Mutating an antibody Fv against a Brachyspira glycosyltransferase

The target is a glycosyltransferase family 61 protein from Brachyspira, possibly a single domain of it. The site spans helical segments and their adjoining loops.

Target sequence: AKNVINVPDEKKIECENLFFSSFPCLVPSKPFKWECDKFLEFTKGLLNKCNIEFHDKIYISRKKVKTRNIINEKELLDILLPLGYKVIYPEDYSIAEQFCLFNKAKKIISVLGSGLTNIICCDKNTSLFGIVANVRYEDYHKYICSIKGMKYFEYIEDDPKNIHYFYNIKDRDKYNFSIDLERFKKVLEDFEKC

Starting Fv: VH: EVQLQQSGAELVKPGASVKLSCTASGFTFTRSYMHWVKQRPEQGLEWIGRIEPRDGVAKYDPKFQGKATITADTSSNAAYLQLSSLTSEDTAVYFCARVTINKAYWGQGTLVTVSS VL: DIVLTQSPASLAVSLGQRATISCRASESLTESGVNHLHWYQQKPGQPPKLLIYRASKLQSGIPTRFSGSGSRTDFTLTINPVEADDVATYYCQQNLYVVLAFGGGTKLEIK

Predicted starting complex, target first:
């Protein structure tokens, strides 16, 4: 289960009665600062379960998920692997393990989406490089980074030829996309310097 | 290839202290936790504690609080276990270990014998 | 503290037969579908050797006659068929928290 079950705001919250994976209500909208603070306190307890190898640089792959994938991910990885990025498939990790990976990372590259709520667990000195297709741009990851004091970089794919909707039906959630590697590299250069 | 090389056997007197070393190679020392495990003769495995070399923070099993001190030196890629106020109960083989999701690497063990 | 109880403490099995070793945890070791329970083999004078990680996943280089199963609080290591090289002590180990806690061990001998 990945959902957070909250009691109403006016009641005491018993953390042991909340499912760890029941925190999705923070993903679809910009959380209030107090909600982020409560989640951060919750994640501190989970970080005591940090028992896996961690990495300074991680790339979060959607290869095992059908939507919002980078079609030319192989070519992207040819750029990232020599720079020391470890490819992470989130479904290979428990929720606590994912929190640990994000908390220990210094640089994170990922396609923006609801599965990136783990950035709340990041250290303030961690930098995020978001990859997004301009189907419907929202800035809530940028907002979360600003609350956390994290640096945020992004690549936006604007070319309609690079966006491939399923069944040729325009849908903000049912597409895959290619990225322009030369444009990506320019942002990546700045990201690597930070 | 991952290797954990431990220091040699120790023969020490009761009440003394000893410091054991575990030198790592073949992986990035600062990316993982280094664990220490005690095994008395003919007995099972007891976790002593672990250290995160990157920040130097160690955590211990409560029964080793005050007995064991775990440190790391990132310049030499070594973890250390110091045992204080030694008694016969401290006679054991001490292992260092590095654990990942799907691999575990162990040092060869260091025998500490406490004898008067 | 999570207590791991192994049974039996010792086991004698004929060559070619099945050996079954049980590990019971005082709390669930399952988190987000991941079982934080592992199996080790230790021969005299040697460090422990990882056999099975996450309850059921076979470590590379370990023969397929070793297998693991279970979830939550009840876990099983199976050796089938038992060979002479399998004489050892077997430990379950959990790392749900920062602690690496071990079971008491099961000594396997050949009849």
């Amino acid at each position: 289960a990945k959902n957070v079950i909250n009691v109403p705001d006016e009641k005491k919250i018993e953390c042991e009665n909340l499912f760890f994976s029941s925190f999705p209500c923070l993903v679809p909208s910009k959380p209030f600062k107090w909600e982020c603070d409560k989640f951060l306190e919750f994640t501190k307890g989970l970080l005591n379960k940090c028992n896996i190898e961690f990495h300074d640089k991680i790339y979060i792959s959607r290869k095992k998920v059908k939507t919002r994938n980078i079609i030319n991910e192989k070519e992207l990885l040819d750029i990232l692997l020599p720079l020391g990025y470890k490819v992470i498939y989130p479904e290979d990790y428990s929720i606590a393990e994912q929190f640990c990976l994000f908390n220990k990372a210094k640089k994170i590259i990922s396609v923006l989406g609801s599965g990136l709520t783990n950035i709340i667990c990041c250290d303030k000195n961690t930098s995020l490089f978001g990859i997004v297709a301009n189907v419907r741009y929202e800035d809530y990851h940028k907002y979360i980074c600003s609350i956390k004091g994290m640096k945020y970089f992004e690549y936006i794919e604007d070319d309609p030829k690079n966006i491939h909707y399923f069944y040729n039906i325009k849908d903000r959630d049912k597409y895959n996309f290619s990225i322009d590697l030369e444009r990506f590299k320019k942002v990546l250069e700045d990201f690597e310097k930070c | 290839e991952v290797q954990l090389q431990q220091s040699g056997a120790e023969l020490v007197k009761p009440g003394a202290s000893v410091k054991l070393s575990c030198t790592a190679s073949g992986f990035t020392f600062t990316r993982s936790y280094m664990h220490w495990v005690k095994q008395r003769p003919e007995q099972g495995l007891e976790w002593i504690g672990r250290i995160e070399p990157r920040d130097g923070v160690a955590k211990y099993d409560p029964k080793f609080q005050g007995k064991a001190t775990i440190t790391a030196d990132t310049s030499s890629n070594a973890a250390y276990l110091q045992l204080s106020s030694l008694t016969s109960e401290d006679t054991a083989v001490y292992f260092c270990a590095r654990v990942t999701i799907n691999k575990a690497y162990w040092g060869q063990g260091t025998l500490v014998t406490v004898s008067s | 503290d999570i207590v791991l109880t192994q049974s039996p403490a010792s086991l004698a099995v004929s060559l070619g037969q099945r050996a079954t070793i049980s590990c019971r945890a005082s709390e669930s070791l399952t988190e987000s579908g991941v079982n934080h329970l592992h199996w080790y083999q230790q021969k005299p004078g040697q460090p422990p050797k990882l056999l099975i990680y996450r309850a059921s996943k076979l470590q590379s280089g370990i023969p397929t006659r070793f297998s693991g199963s279970g979830s939550r609080t009840d876990f099983t290591l199976t050796i089938n068929p038992v060979e002479a090289d399998d004489v050892a002590t077997y430990y379950c180990q959990q790392n749900l928290y920062v602690v690496l806690a071990f079971g008491g061990g099961t000594k396997l001998e050949i009849k």

Numbering runs sequentially along each chain and follows no antibody scheme. The site mainly comprises target L47 to D56, D92 to E97, K104 and K106. All structures and binding effects here come from a model, with nothing measured at the bench.

Design 1 makes heavy-chain Y33V in CDR-H1, where the tyrosine rests against target C50, N51 and F54. Predicted affinity falls, and the starting Fv remains the current lead. The valine cannot be placed reliably, so loss of the ring's broad packing surface is only a possible explanation.

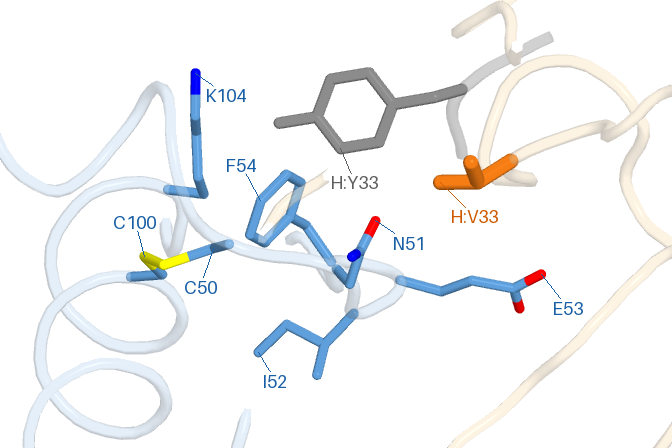
Heavy-chain Y33V, with the old side chain gray, the new one orange, and target residues including C50, N51 and F54 blue. The close-ups each come from a single predicted structure, whose polar contacts are dashed; only those that persist from model to model count as bonds in the text.

Design 2 tries heavy-chain R31Q, also in CDR-H1. The arginine's only contact is a backbone-to-backbone hydrogen bond with target F54. Predicted affinity rises sharply, making this the current lead. Glutamine keeps that bond, lies against target F54, H55 and D56, and hydrogen-bonds to the D56 backbone, while heavy-chain Y33 adds contact with target I52. The shorter amide probably fits along this loop in a way arginine does not.

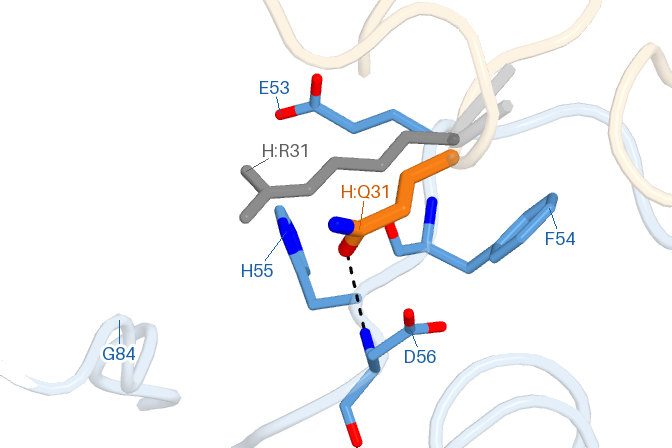
Heavy-chain R31Q beside target E53, F54, H55 and D56.

Design 3 introduces light-chain L96Y in CDR-L3, where leucine grazes target K49 and N51. Predicted affinity is about the same, and the mutation is not kept. Tyrosine only brushes target L46, K49, C50 and A96, so its extra bulk apparently finds no firm seat.

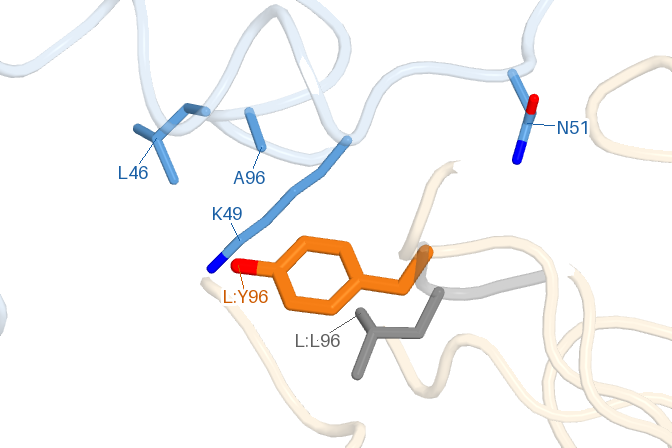
Light-chain L96Y with target L46, K49, N51 and A96.

Design 4 combines heavy-chain Y33R with light-chain L96S and Y97N. Heavy-chain Y33 covers target C50, N51, I52 and F54. Light-chain L96 grazes target K49 and N51, while light-chain Y97 leans on K49 and bonds through its backbone to N51. Predicted affinity holds level, so the current lead stands.

Arginine hydrogen-bonds to the backbone of target C50 and I52 and lies along N51 to E53. Serine remains peripheral, and asparagine keeps only the N51 bond. Heavy-chain Q31 loses target F54, and heavy-chain R50 loses its bond to target C50. Gains and losses may cancel.

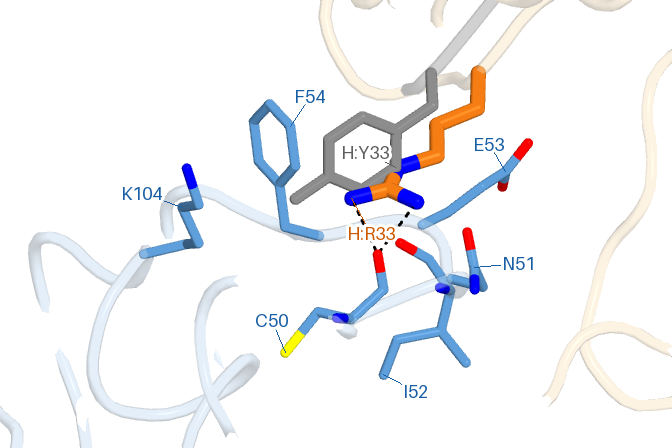
Heavy-chain Y33R near target C50, N51, I52, E53 and F54.

Design 5 joins heavy-chain T100S in CDR-H3 with light-chain N95A and L96Y. The threonine sits against target E53, the asparagine contacts target N51 and bonds to it through the backbone, and the leucine grazes target K49 and N51. Predicted affinity rises, and all three mutations enter the current lead.

Serine now scarcely meets E53, alanine retains the backbone bond, and tyrosine settles against K49. Heavy-chain I101 also reaches target E97. Since L96Y alone made little difference, the smaller residues may help the loops settle, but no single mutation can take the credit.

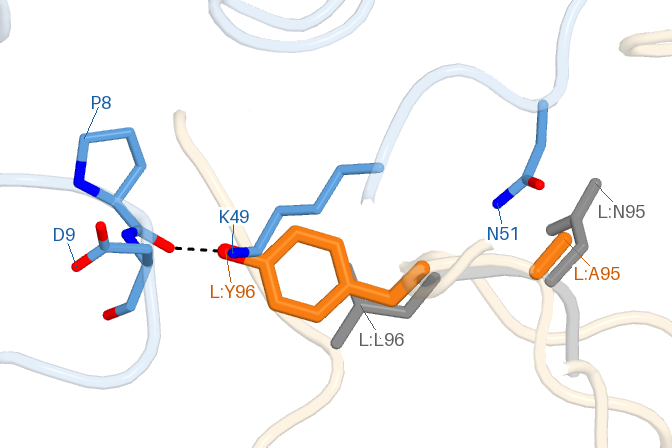
Light-chain L96Y and N95A with target P8, D9, K49 and N51.

Design 6 makes heavy-chain A104G at a CDR-H3 position with no persistent target contact. Predicted affinity hardly moves, and alanine stays. Glycine does not engage the target either, which probably explains the indifference.

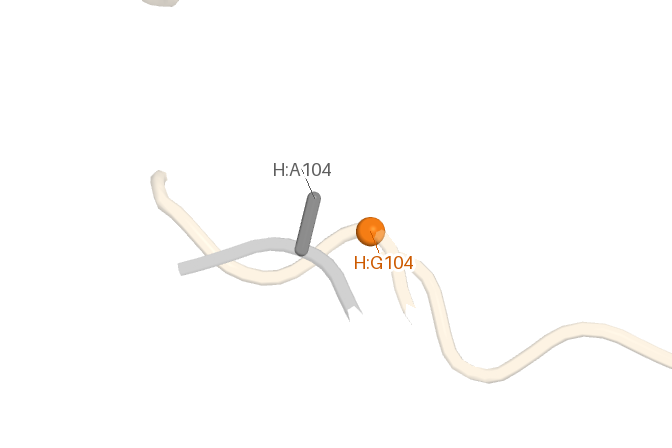
Heavy-chain A104G, with no target residue near enough to draw.

Design 7 carries heavy-chain V99I and N102D in CDR-H3 and light-chain V99P in CDR-L3. Of the old residues, only heavy-chain V99 even brushes the target, at N51. With predicted affinity essentially unchanged, the current lead is retained. Isoleucine brushes N51 too, and the other two make no lasting contact. Heavy-chain Y33 and R50 gain bonds to the target backbone while heavy-chain I101 loses target E97, perhaps an even trade.

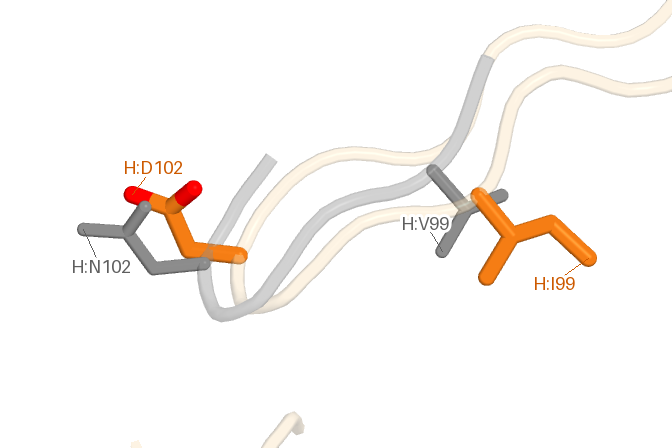
Heavy-chain V99I and N102D, with no target residue within drawing range.

Design 8 tests heavy-chain Q31V and R98K with light-chain V98W. The glutamine lies along target F54 to D56, and the CDR-H3 arginine forms a salt bridge with target E53. The light-chain valine contacts target N48 and K49, sharing a backbone hydrogen bond with N48. Predicted affinity falls, and the set is dropped.

Lysine preserves the salt bridge. The new valine keeps F54 but loses H55 and D56, and tryptophan touches N48 without the backbone bond or the K49 contact. Either set of losses could be responsible.

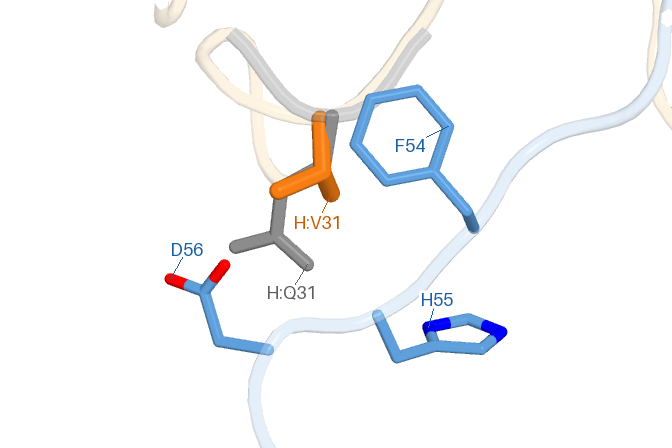
Heavy-chain Q31V beside target F54, H55 and D56.

Design 9 brings together heavy-chain Q31N and Y33K and light-chain Y97K. The old residues contact target F54 to D56; N51, I52 and F54; and K49 and N51, respectively. The result is a fall in predicted affinity, so none is kept.

Asparagine, one methylene shorter than glutamine, only skims the loop and may lack the reach. Heavy-chain K33 bonds to the backbone of target C50 and I52, while light-chain K97 gives up target K49. Heavy-chain R50 loses its bond to target C50, and heavy-chain E52 and R54 lose theirs to target K104. The cost cannot be assigned to one mutation.

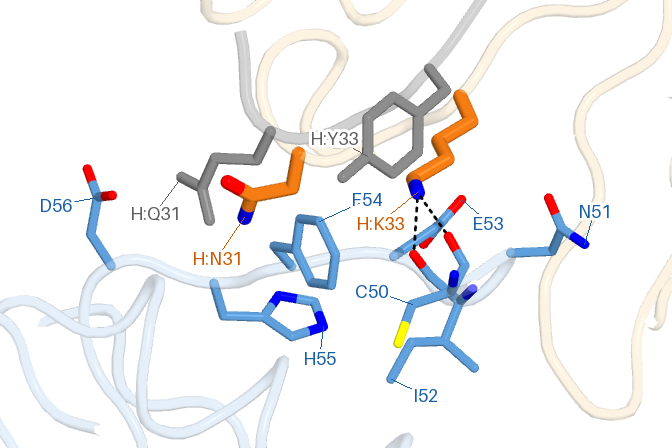
Heavy-chain Y33K and Q31N along target C50 to D56.

Design 10 makes heavy-chain Y33F and R54D and light-chain Y96L. The heavy-chain tyrosine covers target N51, I52 and F54, and the light-chain one meets target K49. The arginine, in CDR-H2, rests on target F54, forms a salt bridge with D56 and bonds to the K104 backbone. Predicted affinity falls, leaving the current lead in place.

Phenylalanine still packs against the loop and leucine against K49, but aspartate makes no stable contact, and heavy-chain Q31 loses its bond to target D56. Replacing a long cation with a short anion near D56 is the likeliest cause, though it is not tested alone.

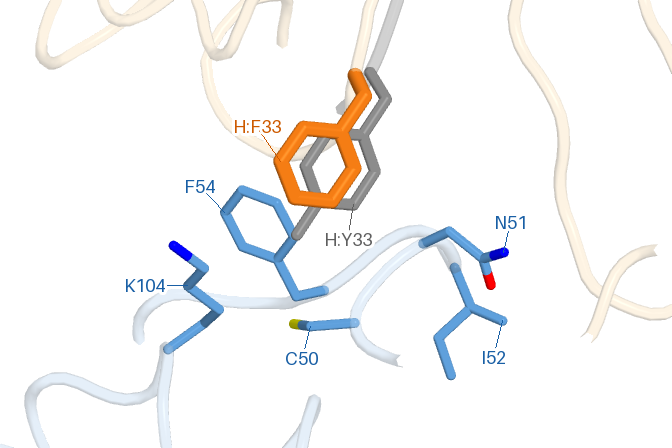
Heavy-chain Y33F with target C50, N51, I52, F54 and K104.

Design 11 turns to CDR-L1 with light-chain E31Y. The glutamate hydrogen-bonds to target S94 and the backbone of I95 and A96, and rests against A96. Predicted affinity falls steeply, and glutamate stays. Tyrosine merely grazes target E14 and S94, and heavy-chain I101 loses target E97. The carboxylate probably caps exposed backbone NH groups at the start of the target helix, a job poorly suited to a bulky phenol.

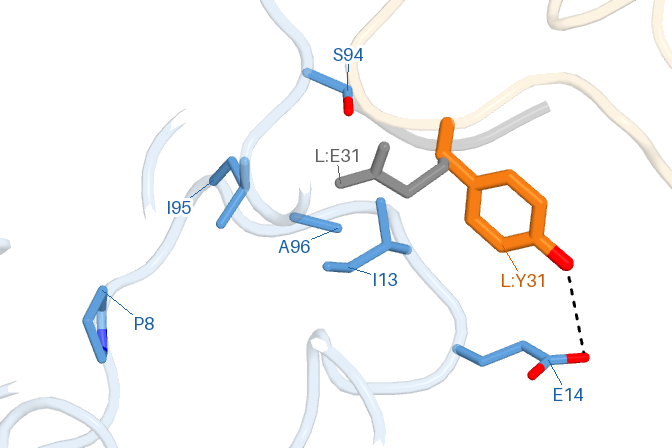
Light-chain E31Y near target E14, S94, I95 and A96.

Design 12 combines heavy-chain M34I in CDR-H1 with light-chain Y96L and Y97E. The methionine has no regular target contact; both tyrosines lean on target K49, and the Y97 backbone bonds to target N51. There is no clear change in predicted affinity, and the current lead stands. Isoleucine stays out of the interface, leucine grazes K49, and glutamate keeps both of its predecessor's contacts. New hydrogen bonds from heavy-chain K59 to target N48 and light-chain V98 to target N51 may offset the lost packing.

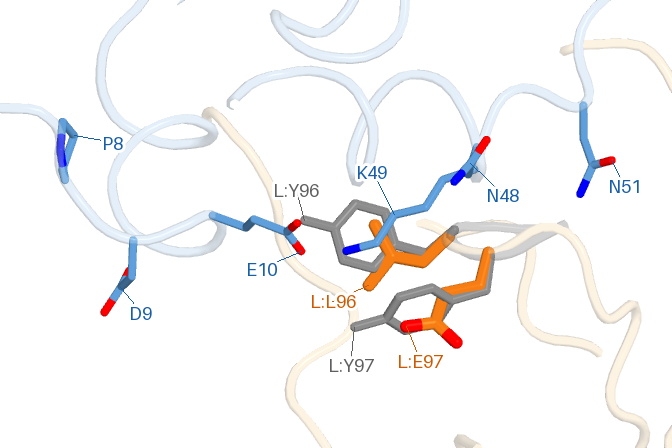
Light-chain Y97E and Y96L with target residues including N48, K49 and N51.

Design 13 makes heavy-chain Q31R, restoring the starting residue where glutamine lies along target F54 to D56. Predicted affinity falls, so the reversion is discarded. Arginine holds only the backbone bond to F54, and heavy-chain Y33 loses target I52. This mirrors design 2 and suggests that the added contacts matter.

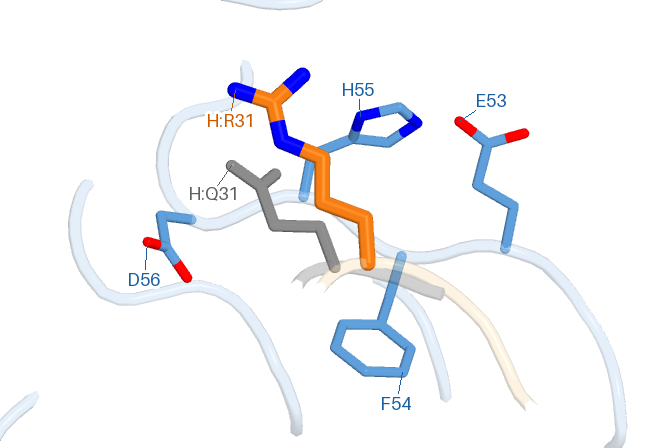
Heavy-chain Q31R beside target E53, F54, H55 and D56.

Design 14 makes heavy-chain Q31E, replacing the same glutamine, with its packing on target F54 to D56 and its bonds to the F54 and D56 backbone. Predicted affinity rises, and this becomes the current lead.

Glutamate keeps both bonds and packs against F54 and H55, despite the nearby negative charge of D56. Heavy-chain S32 and R98 gain packing against target E53, and heavy-chain S100 against target I52. Glutamate has glutamine's reach and may accept the D56 backbone hydrogen bond more strongly; arginine, valine and asparagine never form that bond.

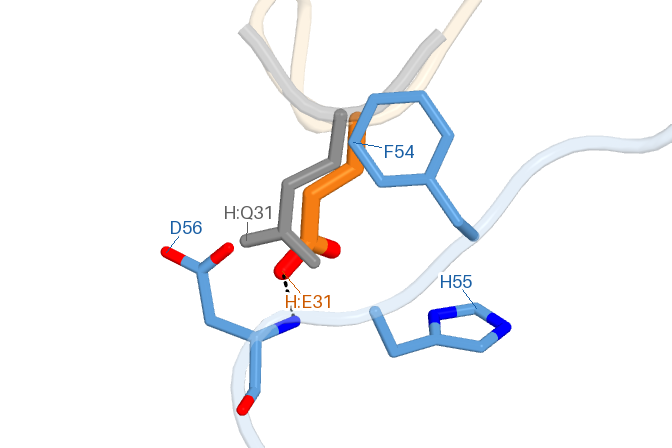
Heavy-chain Q31E beside target F54, H55 and D56.

Design 14 is the best overall, carrying heavy-chain R31E and T100S and light-chain N95A and L96Y. Its predicted affinity is far above that of the starting Fv, and its interface is modelled with confidence.

Final Fv: VH: EVQLQQSGAELVKPGASVKLSCTASGFTFTESYMHWVKQRPEQGLEWIGRIEPRDGVAKYDPKFQGKATITADTSSNAAYLQLSSLTSEDTAVYFCARVSINKAYWGQGTLVTVSS VL: DIVLTQSPASLAVSLGQRATISCRASESLTESGVNHLHWYQQKPGQPPKLLIYRASKLQSGIPTRFSGSGSRTDFTLTINPVEADDVATYYCQQAYYVVLAFGGGTKLEIK

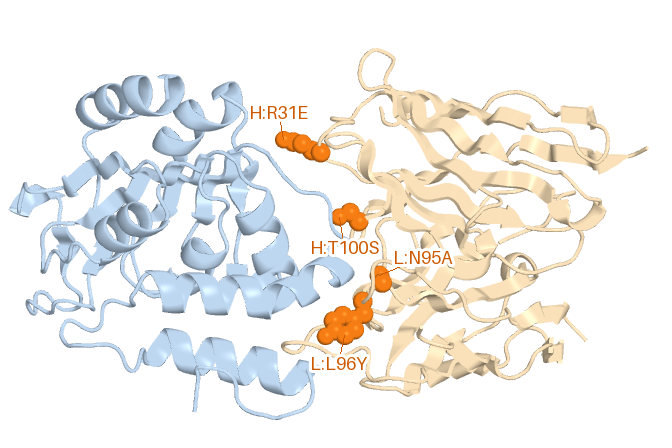
The final complex, with the target pale blue, the binder pale orange and side chains that differ from the start as orange spheres.

Against this target, the predictions chiefly favor side chains that hydrogen-bond to exposed backbone. At heavy-chain 31 they prefer glutamate, then glutamine, reaching the backbone of target D56. At light-chain 31 they favor keeping glutamate against target S94 to A96. They also support an aromatic residue at heavy-chain 33 over target N51 to F54, although arginine is tolerated there in one combination.

Less directly, combined mutations favor arginine at heavy-chain 54 for target D56, and small residues at heavy-chain 100 and light-chain 95 together with light-chain Y96 against target K49. The best model also retains a positive charge at heavy-chain 98 for target E53 and CDR-L3 backbone bonds to target N48 and N51.

The predictions disfavor arginine at heavy-chain 31, valine at heavy-chain 33 and especially tyrosine at light-chain 31. With less certainty, they argue against short side chains at heavy-chain 31, aspartate at heavy-chain 54 and tryptophan at light-chain 98. Designs that alter only positions with little or no target contact bring no predicted gain.